The target was the bacterial toxin RelE.

Target sequence: MSSAPTDPYELRITPEGLRHLNRLPAKIRYAALATLHGPIRENPHRLGKALVGELAGLFSARRGDYRIIYSIDDTAKIVIVHRIQHRASVYRRR

Starting nanobody, numbered sequentially rather than by an antibody scheme: EVQLVESGGRLVRTGGSLRLSCAASGFTDRIIHMGWFRQAPGKEREVVAAINLSSGSTWHADFVKGRFTISRDNAKNTVYLQMNSLKPEDTAVYYCAAIGRLDDGSAKVYWGQGTQVTVSS

Computed backbone of the complex, before any changes:
């Protein structure tokens, strides 16, 4: 038996994020949950890119064909998922 | 407010079968998705199968199709993973996860403690 470390961050999903999650193809939906549970929960500041402008305060993590848009409450140790976007090549615009 | 407890993991021979259970307790009427994940030593956690509890729709990863089947028992708030034709590559800790709705319309993700499955040659 080992003394496991505490979970790094709790995962919450906004009502908008939940609607996005429910509309995704199942493969993408559950792949996004695996990314959230692993790398994002362990170090949400490392994996995601901080957004700027009107999206300041949010982070974007890209994995294959999808992006996860989230915010971080470091005091409460919560990652809040706002959006999950299916298309991985969304940044064709400059 | 939702707790998940997995059971049923054990040592089995290649070609064998095993059924895992995940019992949910607490505010279980708010659970909207449940699923099984697994993690082998040195590997990332991967999704195995999932079920949408509102629609009853199921999903299985390609690497387990035809061998594993997720199902549920609504009366007991339990989901199962029937694993047939087991291979040594299926050796892993299997975790149950759930997405449950909160009062404010948001959702929280819950995880169980995991149950060890070992498939010997």
């Amino acid at each position: 038996m080992s003394s496991a470390p505490t979970d790094p961050y709790e995962l919450r999903i906004t009502p908008e994020g939940l609607r996005h999650l429910n509309r995704l193809p199942a493969k993408i939906r559950y792949a996004a949950l695996a990314t959230l549970h692993g790398p994002i929960r362990e170090n949400p500041h490392r994996l995601g890119k901080a957004l700027v402008g009107e999206l300041a305060g949010l982070f974007s993590a890209r994995r294959g064909d999808y992006r996860i848009i989230y915010s971080i409450d470091d005091t409460a140790k919560i990652v809040i998922v706002h959006r999950i976007q299916h298309r991985a090549s969304v940044y064709r615009r400059r | 407010e939702v707790q998940l407890v997995e059971s049923g993991g054990r040592l089995v021979r290649t070609g064998g079968s095993l059924r895992l259970s995940c019992a949910a307790s607490g505010f279980t009427d708010r659970i909207i998705h449940m699923g099984w994940f697994r993690q082998a030593p040195g590997k990332e956690r991967e999704v195995v199968a999932a079920i949408n509890l509102s629609s009853g729709s199921t999903w299985h990863a390609d690497f387990v199709k035809g061998r594993f089947t997720i199902s549920r028992d609504n009366a007991k708030n339990t989901v199962y993973l029937q694993m047939n034709s087991l291979k040594p590559e299926d050796t892993a800790v299997y975790y149950c996860a759930a997405i449950g709705r909160l009062d404010d319309g948001s959702a929280k993700v819950y995880w169980g403690q995991g149950t060890q499955v070992t498939v010997s040659s």

Every effect reported here rests on a model's assessment of a predicted interface, so structures and outcomes alike were computed, not measured.

## Variant 1: I99L

Ile99, in the binder's CDR3, rested against target Leu33. Mutating it to leucine left predicted binding about the same, and the starting design remained the running best. Leu99 only grazed target Ile13, Leu18 and Leu21, so rearranging a hydrophobic side chain of the same size apparently gained nothing.

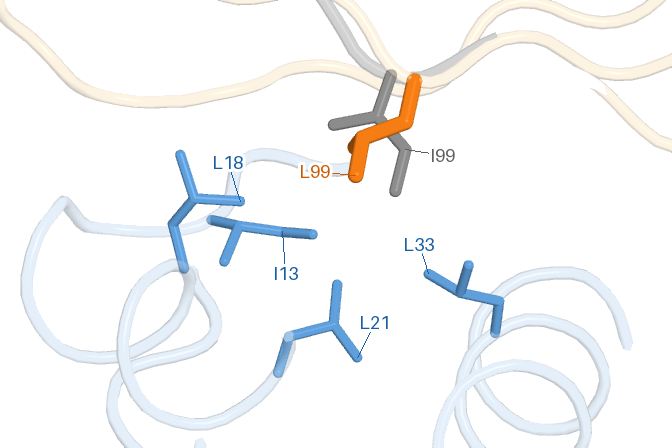
I99L, with the old side chain in gray, the new one in orange, and target Ile13, Leu18, Leu21 and Leu33 in blue. Here and below, any dashes link polar atoms that lie close in one sampled model; the description keeps to bonds found in a majority of the models.

## Variant 2: H33R/A107I/K108D

His33 in CDR1 hydrogen-bonded to target Asn22 and Tyr30. In CDR3, Ala107 made a backbone hydrogen bond with target Ile13 and touched Leu18, while Lys108 formed a salt bridge with target Glu10. The calculation strongly disfavored the triple mutation. No reliable complex emerged, and no single mutation could be blamed, though Asp108 would have put a negative charge near target Glu10.

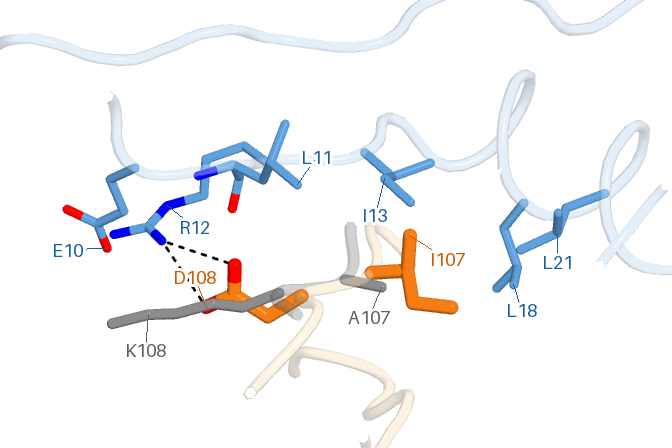
A107I and K108D with target Glu10, Arg12, Ile13 and Leu18.

## Variant 3: G105F

Gly105 in CDR3 lay just within reach of target Pro15 and Leu18. Phenylalanine there made a poorer predicted binder. The ring merely brushed target Thr14 and Pro15, and binder Ala107 lost its contact with target Leu18. The added bulk may have disturbed the loop without finding a surface to cover.

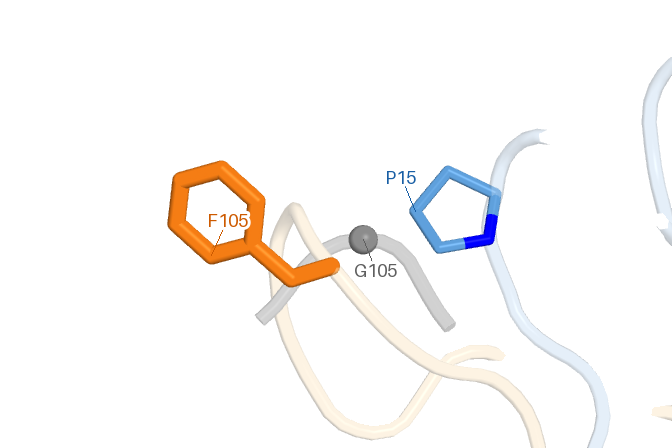
G105F beside target Pro15.

## Variant 4: S106D

Ser106 in CDR3 sat against target Thr14. The calculation was indifferent to aspartate in its place. Binder Asp106 and Asp104 both gained salt bridges to target Arg12, while binder Leu102 lost contact with it. The new charge pairs may only have offset that loss and the cost of shedding water.

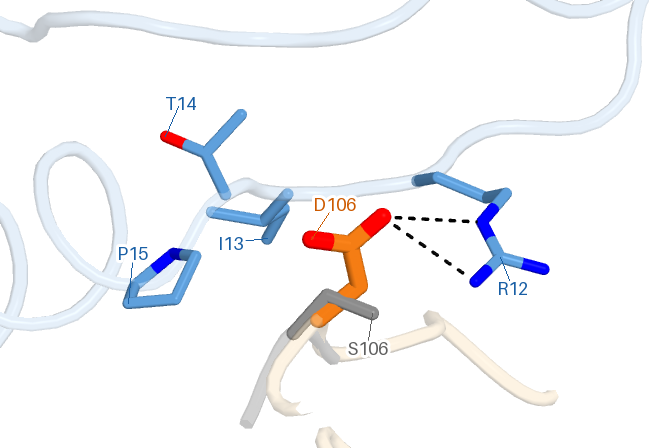
S106D with target Arg12, Ile13, Thr14 and Pro15.

## Variant 5: I32F/S106Q/A107I

Binder Ile32, in CDR1, and Ala107 both touched target Leu18, and binder Ser106 met target Thr14. Together the mutations were predicted to impair binding. Phe32 and Ile107 kept their predecessors' contacts and Gln106 hydrogen-bonded to target Arg12, but binder His33 lost its hydrogen bond to target Asn22. Larger side chains around target Leu18 may have shifted the binder, although their effects could not be separated.

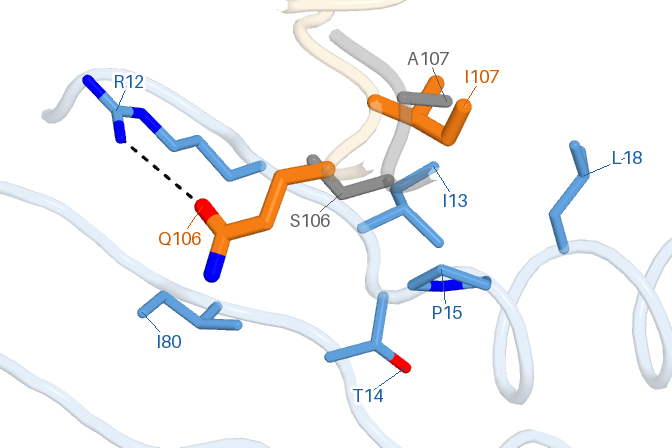
A107I and S106Q with target Arg12, Ile13, Thr14 and Leu18.

## Variant 6: A107D

Binder Ala107, lying against target Ile13 and Leu18, was changed alone to aspartate. The result was a far poorer predicted binder, which the model could not place with confidence. Burying a charge against these hydrophobic residues was probably costly.

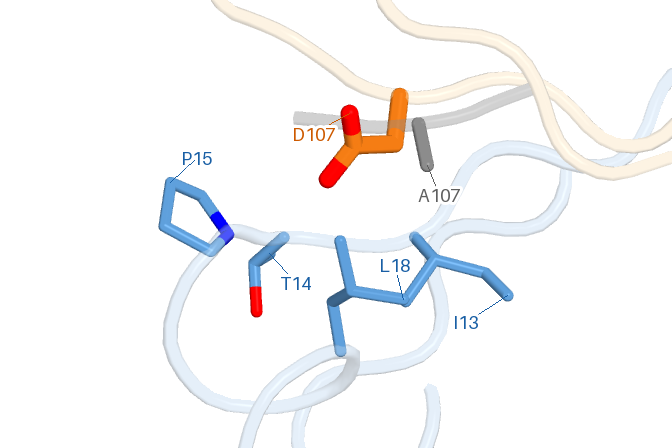
A107D with target Ile13, Thr14, Pro15 and Leu18.

## Variant 7: I51L/G105L/A107W

Ile51 in CDR2 lightly touched target Tyr30, binder Gly105 skimmed target Pro15 and Leu18, and binder Ala107 sat against target Ile13 and Leu18. This combination was heavily disfavored by the calculation and gave no dependable binding geometry. Tryptophan may have been too large for position 107, but it was not tested alone.

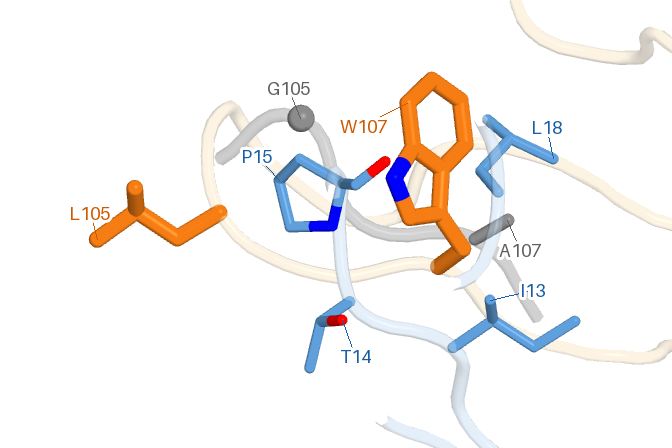
A107W and G105L with target Ile13, Thr14, Pro15 and Leu18.

## Variant 8: L102I

Leu102 in CDR3 leaned on target Arg12. Predicted binding hardly changed with isoleucine. That contact became marginal while binder Arg101 gained one with target Leu18, possibly an even trade.

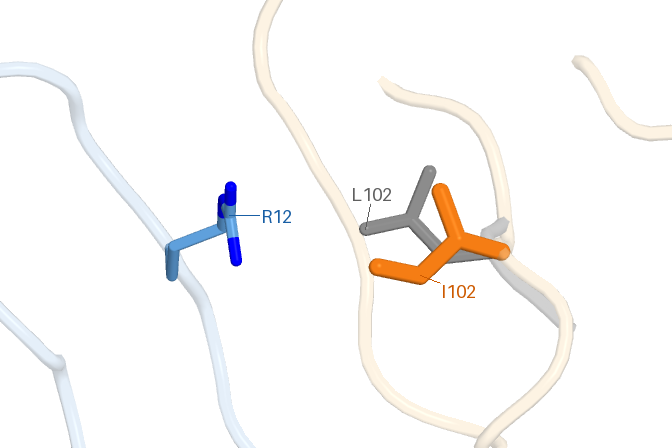
L102I beside target Arg12.

## Variant 9: I32L

Binder Ile32 touched target Leu18. Leucine was neither favored nor disfavored by the calculation. It kept the same contact, suggesting that either aliphatic shape could serve here.

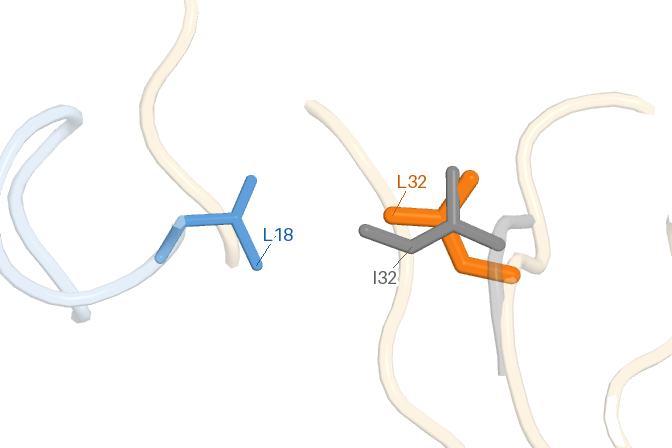
I32L beside target Leu18.

## Variant 10: V109L

Val109 in CDR3 lay against target Leu11 and shared a backbone hydrogen bond with it. Leucine was predicted to improve binding, and V109L became the running best. Leu109 preserved both interactions. In the binder's framework, Arg45 gained contact with target Gly38 and a salt bridge to target Glu42, though it also approached the like-charged target Arg41. Binder Trp111 lost its hydrogen bond to target His37. The longer side chain may have settled the neighboring framework into a better overall fit.

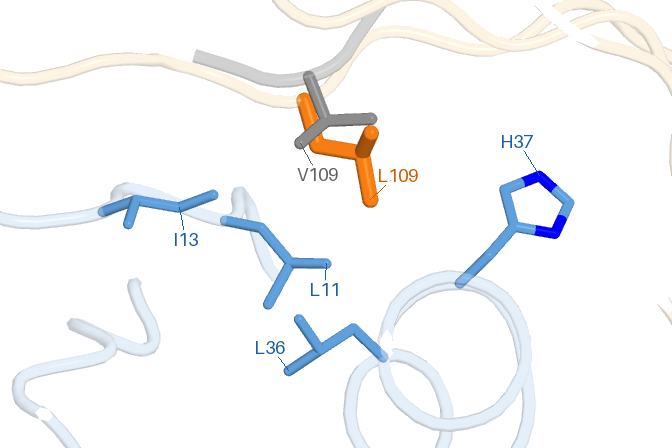
V109L with target Leu11, Ile13, Leu36 and His37.

## Variant 11: A107V

In the new running best, binder Ala107 still bonded to the backbone of target Ile13 and touched target Leu18. Valine was predicted to impair binding severely. Val107 kept these interactions and also pressed against target Ile13, while framework Tyr95 lost contact with target His37. The contacts did not explain so large an effect, though a branched side chain may have crowded the closely paired backbones.

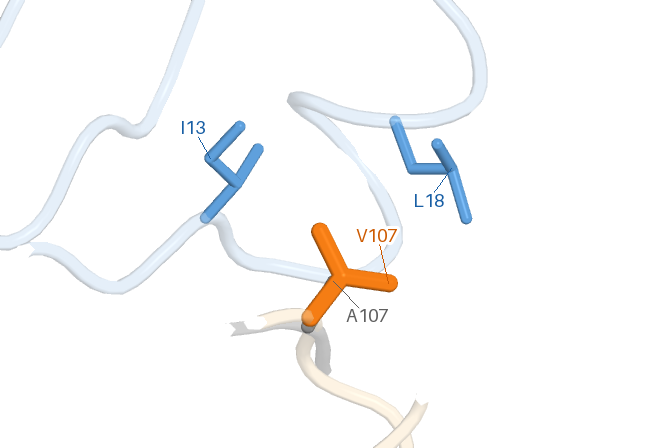
A107V with target Ile13 and Leu18.

## Variant 12: A107I

Isoleucine replaced binder Ala107 beside target Ile13 and Leu18, this time as a single mutation. The calculation strongly disfavored it and found no convincing bound arrangement. Taken with valine and aspartate, this suggested that the site comfortably held little more than a methyl group.

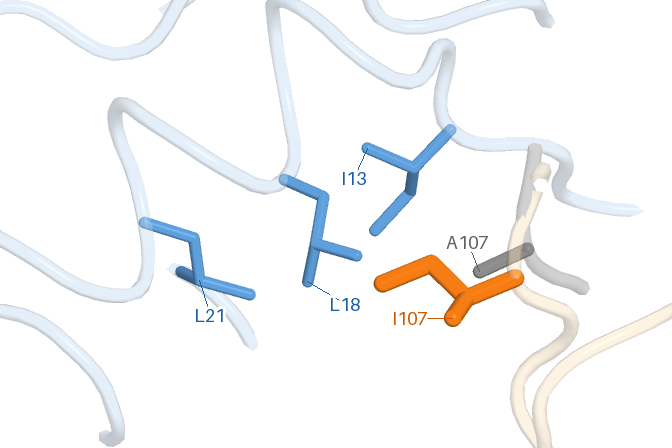
A107I with target Ile13, Leu18 and Leu21.

## Variant 13: I99V

Binder Ile99, in contact with target Leu33, was shortened to valine. This was a better predicted binder, so I99V joined V109L in the running best. Val99 still reached target Leu33, and binder His33 now nestled against target Tyr30. Unlike leucine, valine kept the original contact while removing bulk, which perhaps let CDR1 sit closer.

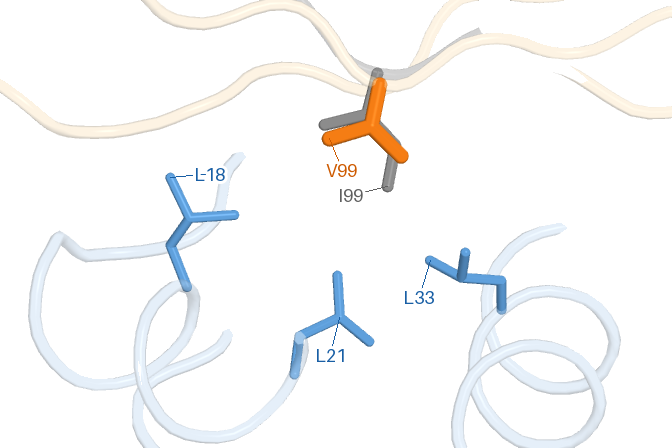
I99V with target Leu18, Leu21 and Leu33.

## Variant 14: K108R

Binder Lys108 lay along target Glu10 and Arg12, forming a salt bridge with the glutamate. Arginine gave an essentially equivalent predicted binder. It retained those contacts, with its charge close to target Arg12, so either basic residue seemed adequate.

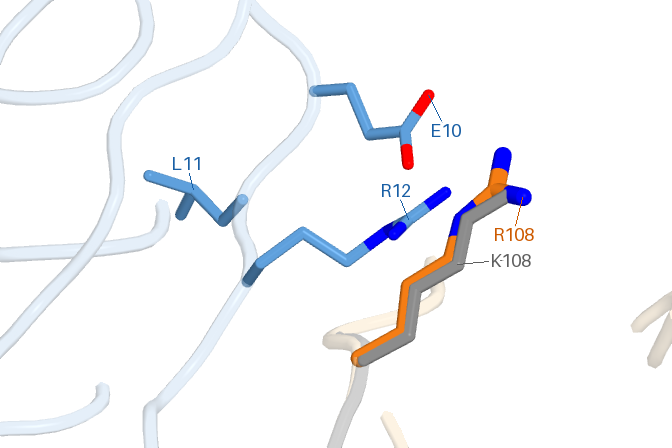
K108R with target Glu10, Leu11 and Arg12.

## Variant 15: G105R

Binder Gly105 had only glancing contact with target Pro15 and Leu18. Arginine was disfavored by the calculation. It rested on target Pro15, but binder Lys108 came away from target Arg12. As with phenylalanine, a nearby contact was lost, suggesting that the loop benefited from glycine's small size or flexibility.

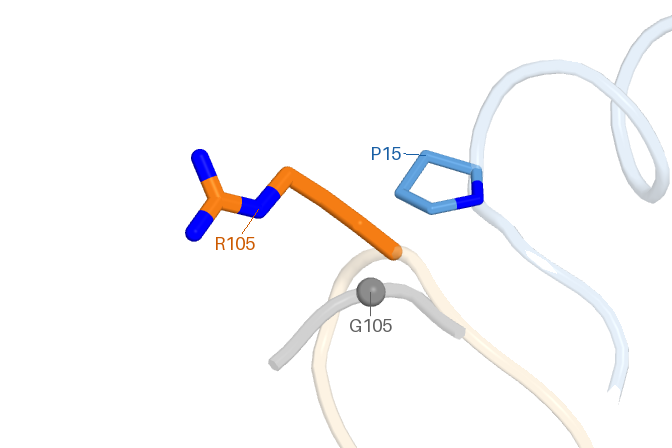
G105R beside target Pro15.

## Variant 16: M34I/N52D/S106G

Met34 in CDR1 had no consistent target contact, Asn52 in CDR2 grazed target Tyr30, and binder Ser106 touched target Thr14. The calculation favored the set, and all three mutations entered the running best. Ile34 stayed out of steady contact, Asp52 brushed target Arg29 and Tyr30, and Gly106 skimmed target Ile13 through Pro15 and Leu18. Binder Arg45 lost a hydrogen bond to the backbone of target His37, and binder Lys108 left target Arg12. These contacts offered no clear explanation. Attraction to target Arg29 or a more pliable CDR3 might have helped, but no mutation was isolated.

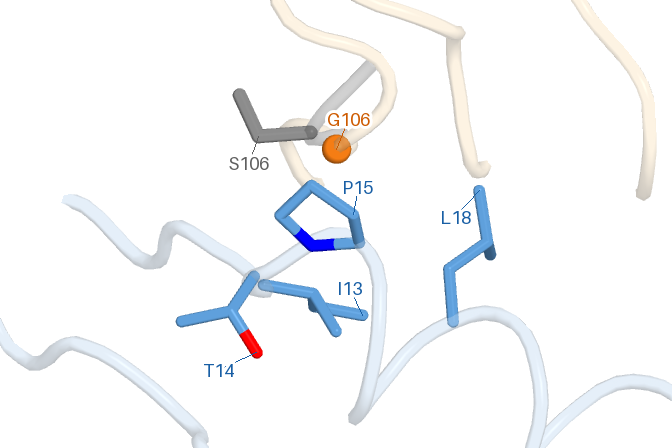
S106G with target Ile13, Thr14, Pro15 and Leu18.

## Variant 17: G105P/G106P/L109I

Binder Gly105 and Gly106 lay lightly over target Pro15 and Leu18, while binder Leu109 by now contacted target Leu11, Ile13, Leu33, Leu36 and His37. The variant was a much poorer predicted binder. Pro105 made no lasting contact, Pro106 met target Arg12, and Ile109 no longer reached target Ile13 or Leu36. Binder Lys108 lost its salt bridge to target Glu10, although binder Arg45 regained its bond to target His37. A stiffened loop, reduced hydrophobic contact or both could have been responsible.

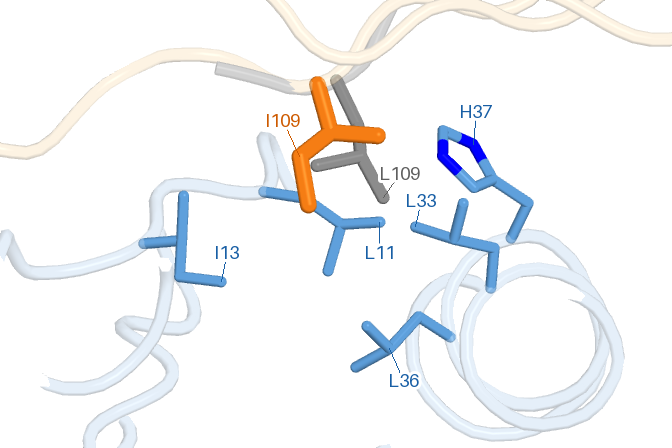
L109I with target Leu11, Ile13, Leu33, Leu36 and His37.

## Variant 18: D104W

Asp104 in CDR3 scarcely reached target Pro15. Tryptophan had no appreciable effect on predicted binding. Its ring lay against target Thr14 and Pro15, but covering this patch apparently brought little net benefit.

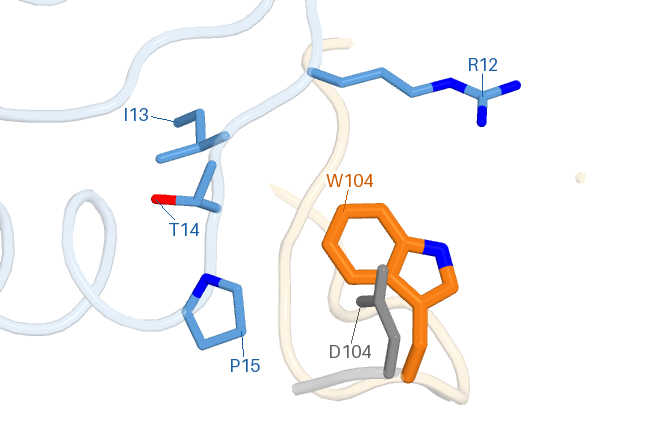
D104W with target Arg12, Ile13, Thr14 and Pro15.

## Variant 19: A50F/W59Y/G106V

In CDR2, Ala50 touched target Tyr30 and Trp59 covered target Ala26, Lys27 and Tyr30. Binder Gly106 brushed the target around Thr14. Predicted binding stayed level, and the running best was kept. Phe50 and Tyr59 retained the old contacts, and Val106 met target Arg12. Binder Arg45 and Tyr95 gained interactions with target His37 as binder Ala97 lost its own, and binder Leu109 withdrew from target Ile13 and Leu33. Gains and losses may have cancelled.

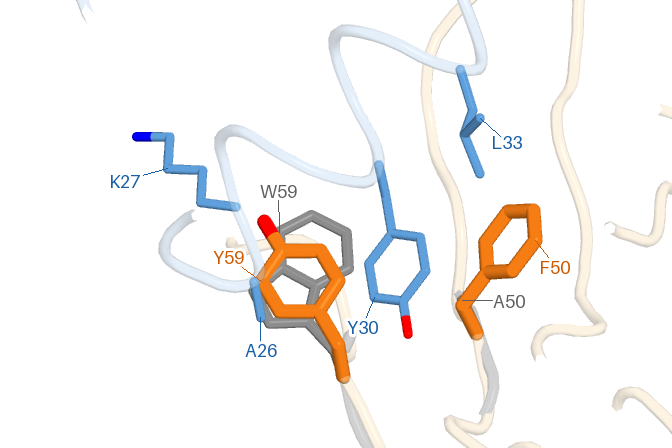
W59Y and A50F with target Ala26, Lys27, Tyr30 and Leu33.

## The final design

The overall best carried M34I/N52D/I99V/S106G/V109L. It was a far better predicted binder than the starting nanobody, with a confidently modelled interface.

Final sequence: EVQLVESGGRLVRTGGSLRLSCAASGFTDRIIHIGWFRQAPGKEREVVAAIDLSSGSTWHADFVKGRFTISRDNAKNTVYLQMNSLKPEDTAVYYCAAVGRLDDGGAKLYWGQGTQVTVSS

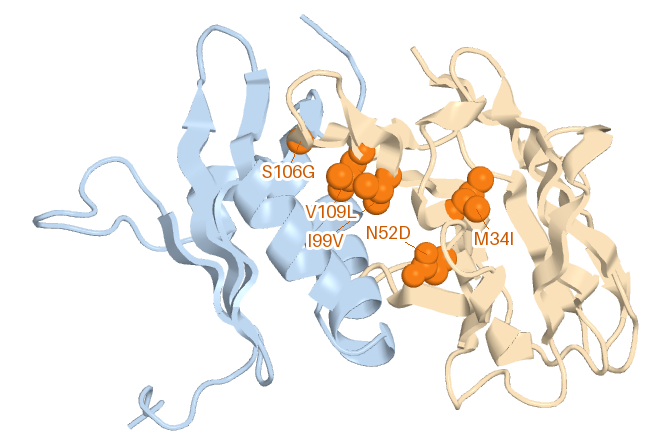
The final complex, with the target in pale blue, the binder in pale orange and the side chains that differ from the start as orange spheres.

## What RelE wants from a binder

The predictions favored a CDR3 whose backbone paired with target Ile13 and Leu11 through binder positions 107 and 109. Alanine was preferred at 107, and leucine at 109, where it reached the hydrophobic surface of target Leu11, Ile13, Leu33 and Leu36. Between them, lysine or arginine at 108 paired with target Glu10. Valine at binder position 99 suited target Leu33, and glycine was preferred at 105. Binder Ile34, Asp52 and Gly106 were supported only as a group.

Around this core, the modelled interface used an aliphatic residue at binder position 32 against target Leu18, binder His33 to hydrogen-bond with target Asn22 and Tyr30, and an aromatic residue at 59 over target Ala26, Lys27 and Tyr30. Framework Phe37 and Trp111 flanked target His37, while framework Glu44 and Arg45 paired with target Arg63 and Glu42, respectively, though none of these framework positions was varied.

The calculations argued most strongly against larger or charged side chains at binder position 107. They also disfavored bulky residues at 105, and prolines at 105 and 106 combined with isoleucine at 109. Extra salt bridges to target Arg12 or aromatic cover on target Thr14 and Pro15 brought no predicted gain.